The target was a CspA-family cold shock protein from Pedobacter, possibly one domain of it: MKRIGKIINLNYALGIGEISDRNDQEIFFDIADISGVAEPNCTVQFEIEMKLQGLRAIKVIPIDSSN

The starting antibody Fv, numbered sequentially along each chain (VH and VL), was: VH: QVQLVQSGAEVKKPGASVKVSCKASGYNFLNLIIHWVRQAPGQRLEWMGDIVIVVGETGYNQKFKGRVTITRDTSASTAYMELSSLRSEDTAVYYCARLVNNDNTSWGQGTLVTVSS VL: DIVMTQSPLSLPVTPGEPASISCRSRQSLLFGGGYTFLAWYLQKPGQSPQLLIYKASNRASGVPDRFSGSGSGTDFTLKISRVEAEDVGVYYCFQSVKWRRTFGGGTKLEIK

The predicted pose of the binder on its target:
């Protein structure tokens, strides 16, 4: 199930990013799970997976973020 | 560079609907987010909504109270904006645009929609 | 919606003189990582809007260096160091912090 959100934080020291959707629902992701170039405010598509630490975004793909 | 080319001017009566097309070229259409913005004569630019092309997900400005429907045809590399239940105050130029946070922002040429009785 | 307020609404300027346009947002446009997603557009008579400044202070390609953007948080300024006849049009500020984008009310720059 593909979902759309916006990257609202990238913490490279911890390797963790955060996505907010159109309803301001937030989910964390591992920066290593990003395909392509990511920056704050970038729109992404992603999937949700339940992990031991809770819900996480996976298969994070930037949309309209590069030429 | 993405190029956005819109359909021609329309004249409509109150209560009718209008559907404006926006054909994209010069970039991967599936990787676009297409925004719709209008401008009534002498008035400010007003954001109407957008569509994330790859999945077809839309977001709308509540001001239009569900009168706006944004769609796309990926095989035609074209986005559409339909505005229903037209009123005289809907007379405006309607733009499609790629609104990114860098130089790659691009606007269509605009489509004049005139609503008159 | 983030309300964007511009001043002045009309700005008559003598060619060669500076111009300054103000934009104020009701909410901070500062985003994670220190970015500010505030843009300035110029709409020349009869044309589509053209990007001048993005991320508060970055000039778009082809924009003369007499244009500069500044500001932070909620208060932003577009300056033109020396107005030329080709600068006539309406200037809009624009925020893309929220999904629902909003424009300022516009500032019409005219040659007097």
């Amino acid at each position: 199930m593909k979902r759309i959100g916006k990257i609202i934080n990238l913490n490279y020291a911890l390797g963790i990013g955060e996505i907010s959707d159109r309803n301001d629902q937030e989910i964390f992701f591992d920066i290593a799970d990003i395909s392509g170039v990511a920056e704050p405010n970038c729109t992404v598509q992603f999937e949700i997976e339940m992990k031991l630490q809770g819900l996480r975004a996976i298969k994070v793909i930037p949309i309209d973020s590069s030429n | 560079q993405v190029q956005l080319v819109q359909s021609g001017a329309e004249v409509k009566k109150p209560g009718a609907s209008v559907k404006v097309s926006c054909k994209a070229s010069g970039y991967n259409f599936l990787n676009l987010i297409i925004h719709w913005v209008r401008q009534a004569p002498g008035q400010r630019l007003e954001w109407m909504g957008d569509i994330v092309i790859v999945v077809g997900e839309t977001g709308y400005n509540q001001k239009f109270k569900g009168r706006v429907t944004i769609t796309r045809d990926t095989s035609a590399s074209t986005a559409y904006m339909e505005l229903s239940s037209l009123r005289s105050e809907d007379t405006a130029v309607y733009y499609c645009a790629r609104l990114v946070n860098n130089d790659n922002t691009s606007w269509g040429q605009g489509t004049l929609v005139t609503v008159s009785s | 919606d983030i309300v964007m307020t511009q001043s002045p609404l009309s700005l008559p300027v003598t060619p060669g003189e500076p111009a300054s346009i103000s934009c104020r947002s009701r909410q901070s446009l500062l985003f994670g990582g220190g970015y500010t997603f505030l843009a300035w557009y110029l709409q020349k008579p009869g044309q589509s809007p053209q990007l001048l400044i993005y991320k508060a202070s970055n000039r778009a390609s082809g924009v003369p260096d007499r244009f500069s953007g500044s500001g932070s948080g909620t208060d932003f300024t577009l300056k033109i160091s020396r107005v030329e006849a080709e600068d006539v049009g309406v200037y809009y500020c624009f925020q893309s912090v929220k999904w629902r984008r909003t424009f300022g009310g516009g500032t019409k720059l005219e040659i007097k």

All structures were computed, and every effect on binding was inferred from a model's assessment of the interface rather than measured.

The first step combined VH V54D with VL K55R, and predicted affinity decreased. In CDR-H2, V54 had only grazed target Q45 and I63, whereas the aspartate hydrogen-bonded to Q45. Neither residue at VL 55 held a steady contact. Elsewhere, VH R98 stopped packing against target D64. The new hydrogen bond may not have repaid the cost of drawing a charged group out of water.

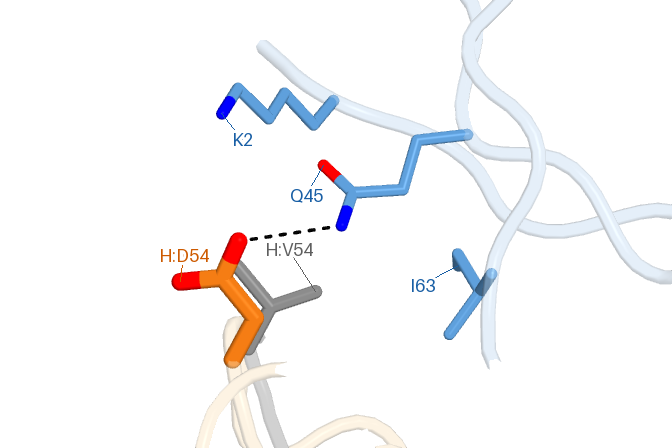
VH V54D near target K2, Q45 and I63, with the old side chain in gray, the new one in orange and target residues in blue. In every panel, a dashed line is a polar contact in that particular model; a bond that most other predictions lack is treated as absent in the text.

VH N101R with VL F37I also lowered predicted affinity. N101, in CDR-H3, had hardly reached target N41; the arginine formed a salt bridge with target E39, bonded to the N41 backbone and packed against N41 and C42. The isoleucine in CDR-L1 still packed against N41, as the phenylalanine had. These richer contacts did not explain the decrease.

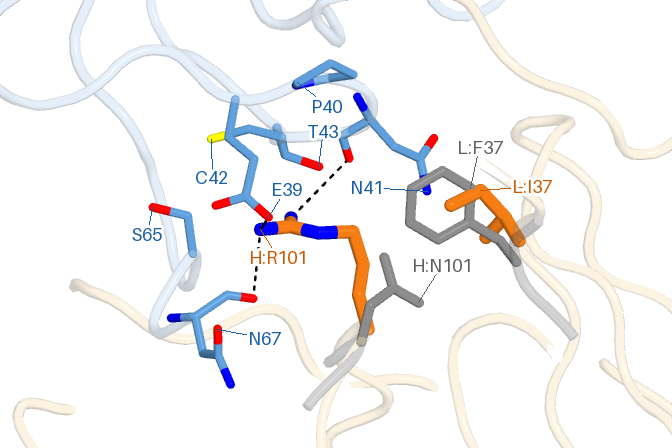
VH N101R and VL F37I among target E39, P40, N41, C42, T43, S65 and N67.

Pairing VH V52W with VH N101Q decreased predicted affinity sharply. V52 had rested against target I4 and I63, but the variant could not be placed reliably on the target. Tryptophan may have been too bulky for that hydrophobic patch, although a contribution from the glutamine could not be excluded.

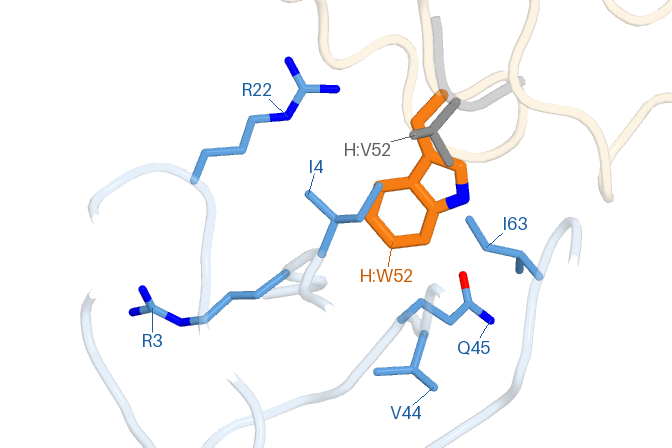
VH V52W with target R3, I4, R22, V44, Q45 and I63.

The next step introduced VH T58E and VH G59T, and predicted affinity fell. Both CDR-H2 positions had been at the fringe of target R22, and both now hydrogen-bonded to it, the glutamate through its backbone. However, VH V52 lost its packing against target I63, and VH E57 its packing against I4. The loop seemed to have traded useful nonpolar contact for polar bonds.

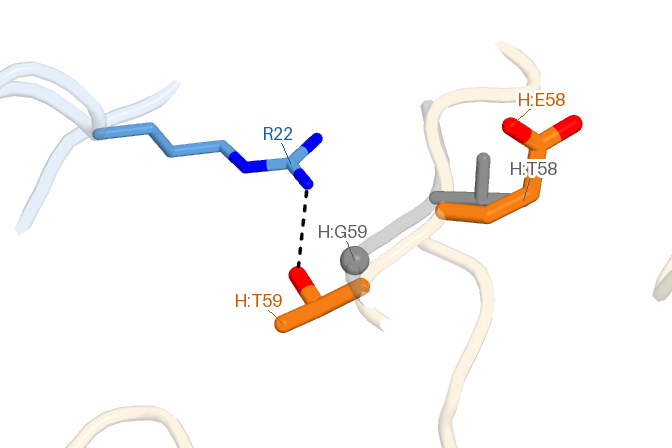
VH T58E and G59T beside target R22.

With VL F31L and VL R101Y, predicted affinity increased. The leucine in CDR-L1 kept the phenylalanine's packing against target I8, P40 and N41, giving up I7. In CDR-L3, R101 had made no steady contact, whereas the tyrosine packed against target K6 and hydrogen-bonded to it. An aromatic ring can lie along a lysine's aliphatic chain without the repulsion an arginine would bring, which may have helped. VL V97 lost its backbone bond to K6, but VH V100 gained packing against target D64 and VH N101 bonded to N41. Neither substitution could be credited alone, and both entered the working design.

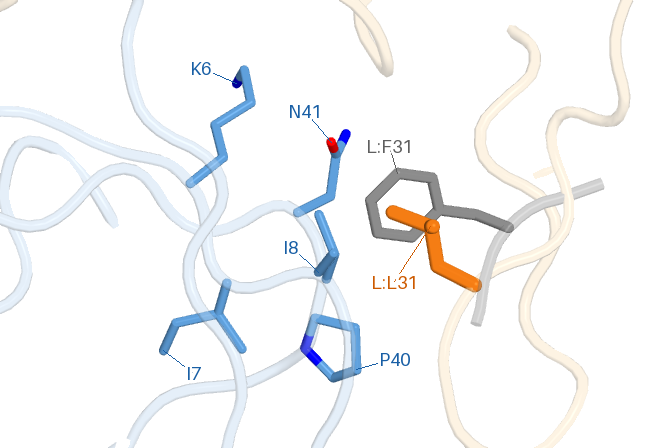
VL F31L against target K6, I7, I8, P40 and N41.

Relative to this new working design, VH V52K with VH E57M decreased predicted affinity. The lysine still packed against target I4 and I63, but brought a charge to a nonpolar patch. The methionine packed against target K2 and I4 and could not replace the glutamate's salt bridge with R22. The bridge from VH D50 to R22 disappeared too, so a plausible cause was that this arginine had lost its acidic partners.

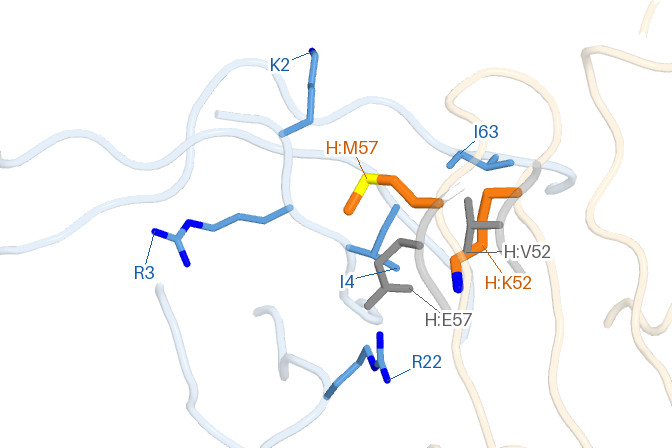
VH V52K and E57M near target K2, R3, I4, R22 and I63.

A decrease in predicted affinity also followed VL G32L with VL K55N. In CDR-L1, the leucine packed against target N9, which the glycine had only brushed. K55, in CDR-L2, had by now formed a salt bridge with target E39, and the asparagine made no steady contact in its place. VH N101 also lost its bonds to target N41, and VH I33 its packing against I63. The added contact apparently did not offset these scattered losses.

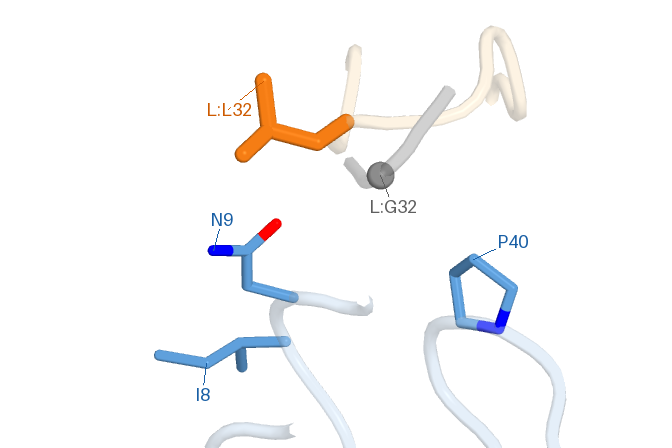
VL G32L beside target I8, N9 and P40.

When VL L31F was combined with VL F37Y, predicted affinity dropped steeply. The restored phenylalanine regained target I7, while the tyrosine hydrogen-bonded to the P40 backbone but no longer packed against that proline. Hydrogen bonds from VH N101 to the target N41 backbone and from VL S96 to N41 were lost. The extra bulk and hydroxyl may together have disturbed the fit around N41.

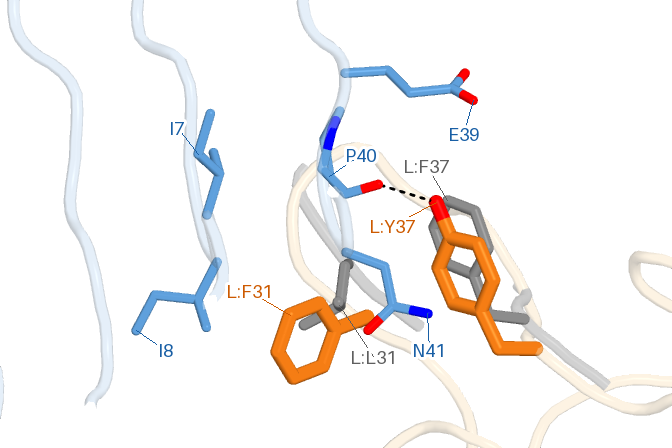
VL L31F and F37Y around target I7, I8, E39, P40 and N41.

VH D50S with VH V52N produced another large decrease in predicted affinity. D50 had formed a salt bridge with target R22, and V52 had covered I4 and I63. The variant had no dependable binding geometry, so its contacts could not be read. Removing the charge and the hydrophobic side chain together probably deprived CDR-H2 of its main anchors.

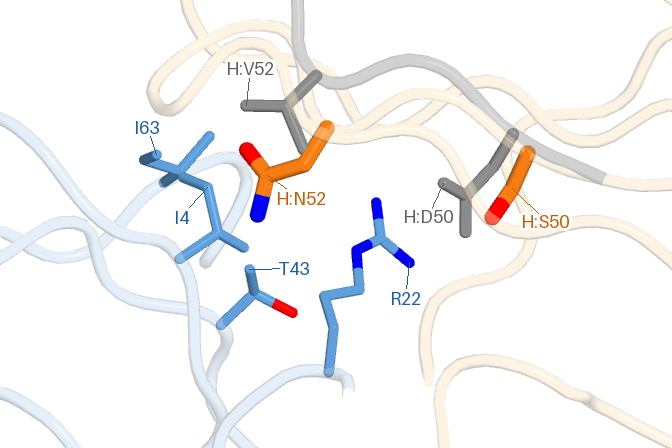
VH D50S and V52N, with the variant overlaid on the earlier design's pose, near target I4, R22, T43 and I63.

The following step made VH E57D and VL S96N, and predicted affinity rose. The shorter aspartate preserved the salt bridge with target R22 and the packing against I4, though it no longer packed against R22. In CDR-L3, the asparagine kept the serine's hydrogen bond to target N41 and added one from its own backbone to K6. Linking these parts of the target, or having a less flexible acid at R22, could have accounted for the gain. Both substitutions were carried into the working design.

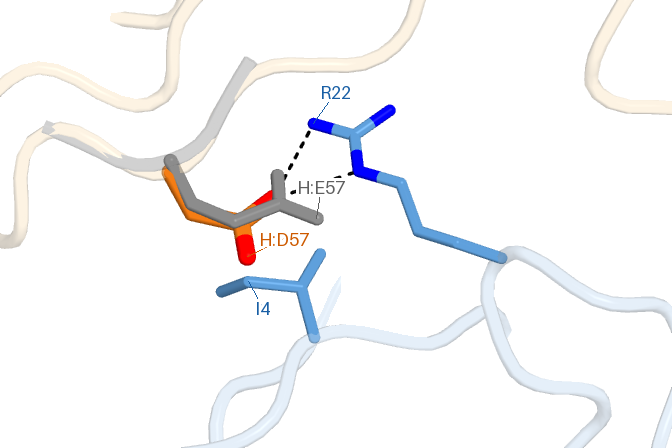
VH E57D beside target I4 and R22.

Predicted affinity was essentially unchanged by VH L30N with VL G32S, and neither was retained. VH 30 had no steady contact in either form. In the working design, VL G32 made a backbone-to-backbone hydrogen bond with target I8; the serine instead packed against N9 and bonded to it and to the L10 backbone. VL Y35 lost its packing against target P40, and VL W99 its bond to the D21 backbone. Gains and losses appeared to cancel.

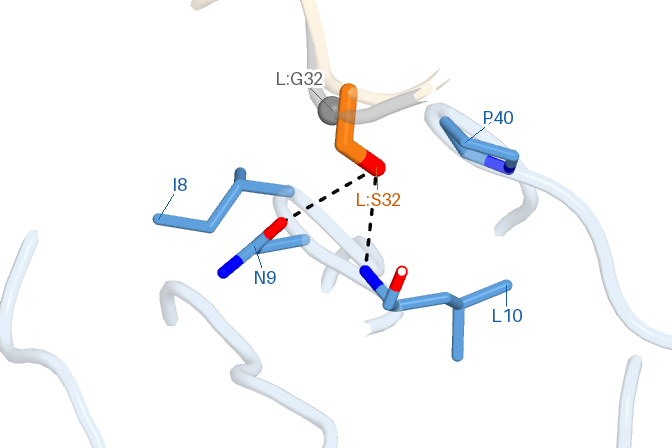
VL G32S near target I8, N9, L10 and P40.

Substituting VH R98L and VH N102Q reduced predicted affinity. R98, in CDR-H3, had packed against target D64 and formed a salt bridge with it, and the leucine did neither. Position 102 remained peripheral. VH N31 and I33 also lost their backbone hydrogen bonds to D64, and VH V100 its packing there, suggesting that the arginine had held this target loop in place for its neighbours.

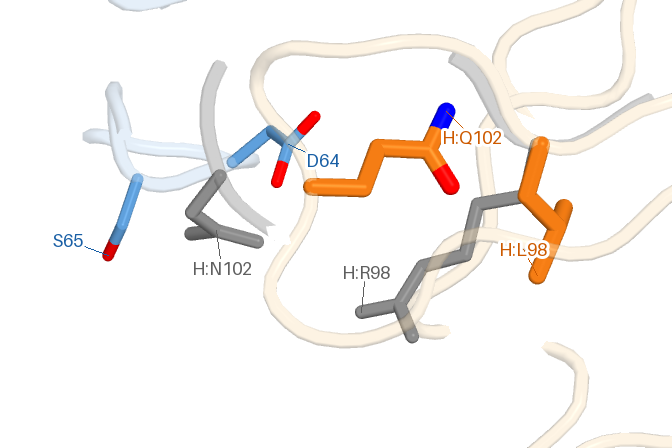
VH R98L and N102Q near target D64 and S65, with the old binder overlaid on the new pose.

VH G56S with VH V100L left predicted affinity about level, and the working design stood. Position 56 stayed clear of the target, and the leucine packed against target D64 as the valine had. VH N101 lost its hydrogen bonds to target N41 without an evident penalty, so these bonds were probably dispensable.

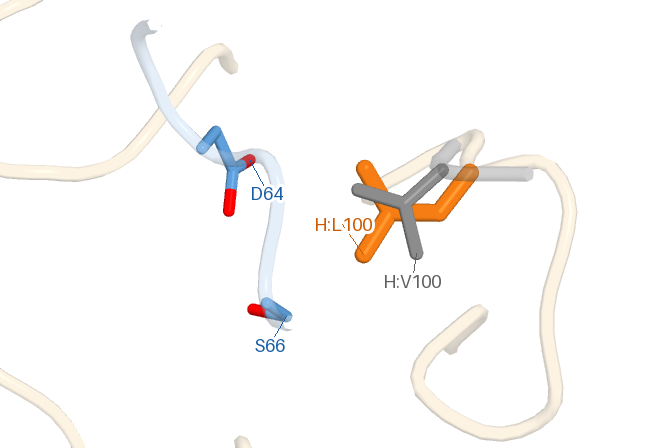
VH V100L beside target D64 and S66.

The pair VH L32R and VL K55R made little difference to predicted affinity and was not kept. In CDR-H1, L32 had scarcely met target D64, whereas the arginine formed a salt bridge with it and bonded to the backbone of S66 and N67. At VL 55, arginine failed to maintain the lysine's bridge with target E39. One bridge may simply have offset the other, or D64, already paired with VH R98, may have had little more to give.

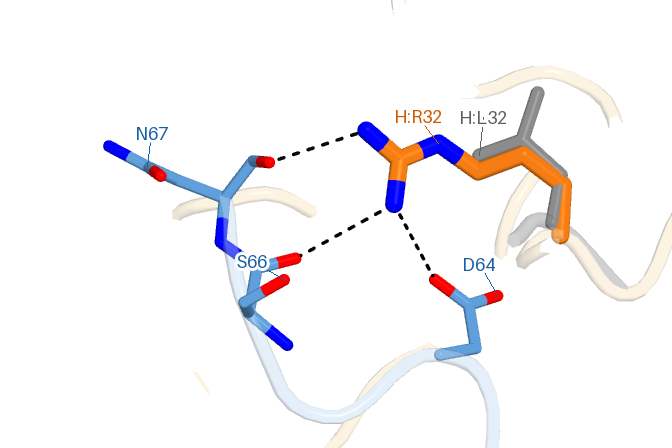
VH L32R alongside target D64, S66 and N67.

With VH D57G and VL G32D, predicted affinity declined. The glycine gave up both the salt bridge with target R22 and the packing against I4. The new aspartate packed against and bonded to target N9, replacing the backbone bond to I8, and VL Y35 came away from target P40. Since serine had made a similar exchange without a net cost, the loss at VH 57 was a likely cause, though the added charge at VL 32 could also have mattered.

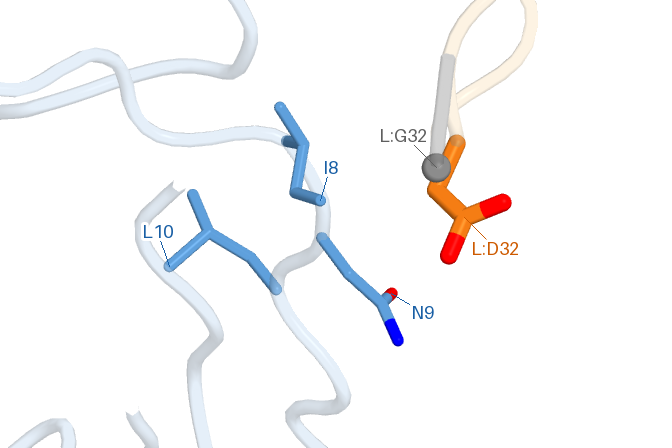
VL G32D near target I8, N9 and L10.

VH V55I with VL L31V brought no appreciable change in predicted affinity, and neither was adopted. The isoleucine extended the valine's packing from target I4 to K2, while the valine at VL 31 still met target I8, P40 and N41. VH N101 lost a bond to N41 and VL Y35 its packing against P40. Both substituted positions seemed to tolerate modest changes in aliphatic size.

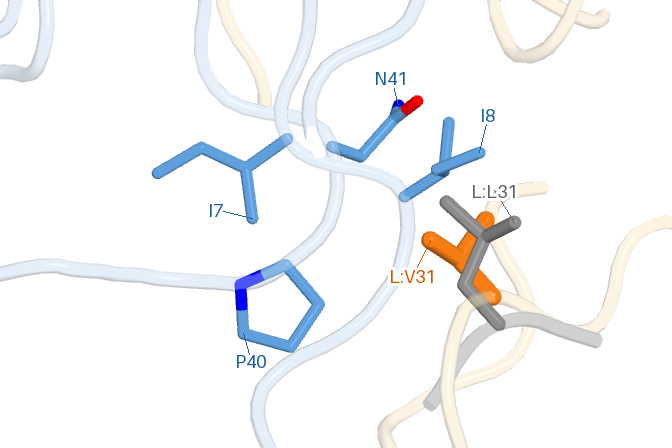
VL L31V against target I7, I8, P40 and N41.

The best design overall carried VH E57D and VL F31L, S96N and R101Y. Its interface was modelled with confidence, and its predicted affinity was far above that of the starting Fv.

Its sequence was: VH: QVQLVQSGAEVKKPGASVKVSCKASGYNFLNLIIHWVRQAPGQRLEWMGDIVIVVGDTGYNQKFKGRVTITRDTSASTAYMELSSLRSEDTAVYYCARLVNNDNTSWGQGTLVTVSS VL: DIVMTQSPLSLPVTPGEPASISCRSRQSLLLGGGYTFLAWYLQKPGQSPQLLIYKASNRASGVPDRFSGSGSGTDFTLKISRVEAEDVGVYYCFQNVKWRYTFGGGTKLEIK

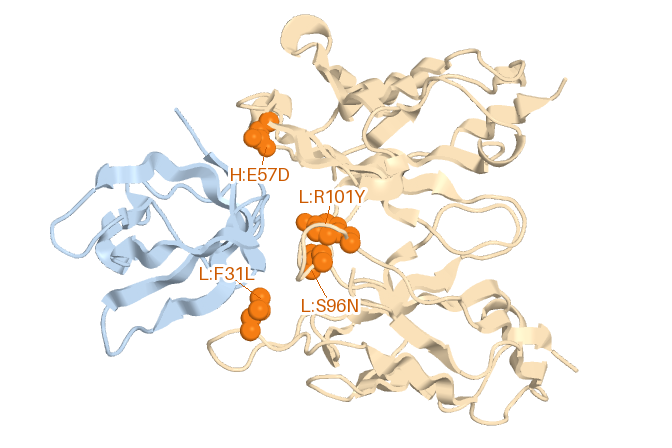
The final complex, with the target in pale blue, the binder in pale orange and side chains that differ from the start as orange spheres.

Because substitutions came in pairs, the preferences at individual positions remained inferences. On the heavy chain, the predictions favored acids at VH 50 and 57 facing target R22, and compact hydrophobic side chains at VH 52 and 55 over the patch formed by target I4 and I63. They also favored arginine at VH 98 against target D64, supported by backbone bonds from VH N31 and I33 and by packing from I33 and an aliphatic residue at VH 100.

On the light chain, the favored arrangement placed an aliphatic side chain at VL 31 and phenylalanine at VL 37 around target P40 and N41, with glycine or serine at VL 32 and asparagine at VL 96 bonding to N41. Tyrosine at VL 101 met target K6, beside VL W99, which was never varied and lay across target I4, G5, K6, D21 and R22.

The predictions disfavored bulky, charged or polar replacements for VH V52, removal of the charges facing target R22 or D64, and added bulk near P40 and N41. Extra hydrogen bonds or salt bridges at the rim brought no predicted gain in variants that gave up established contacts to make them.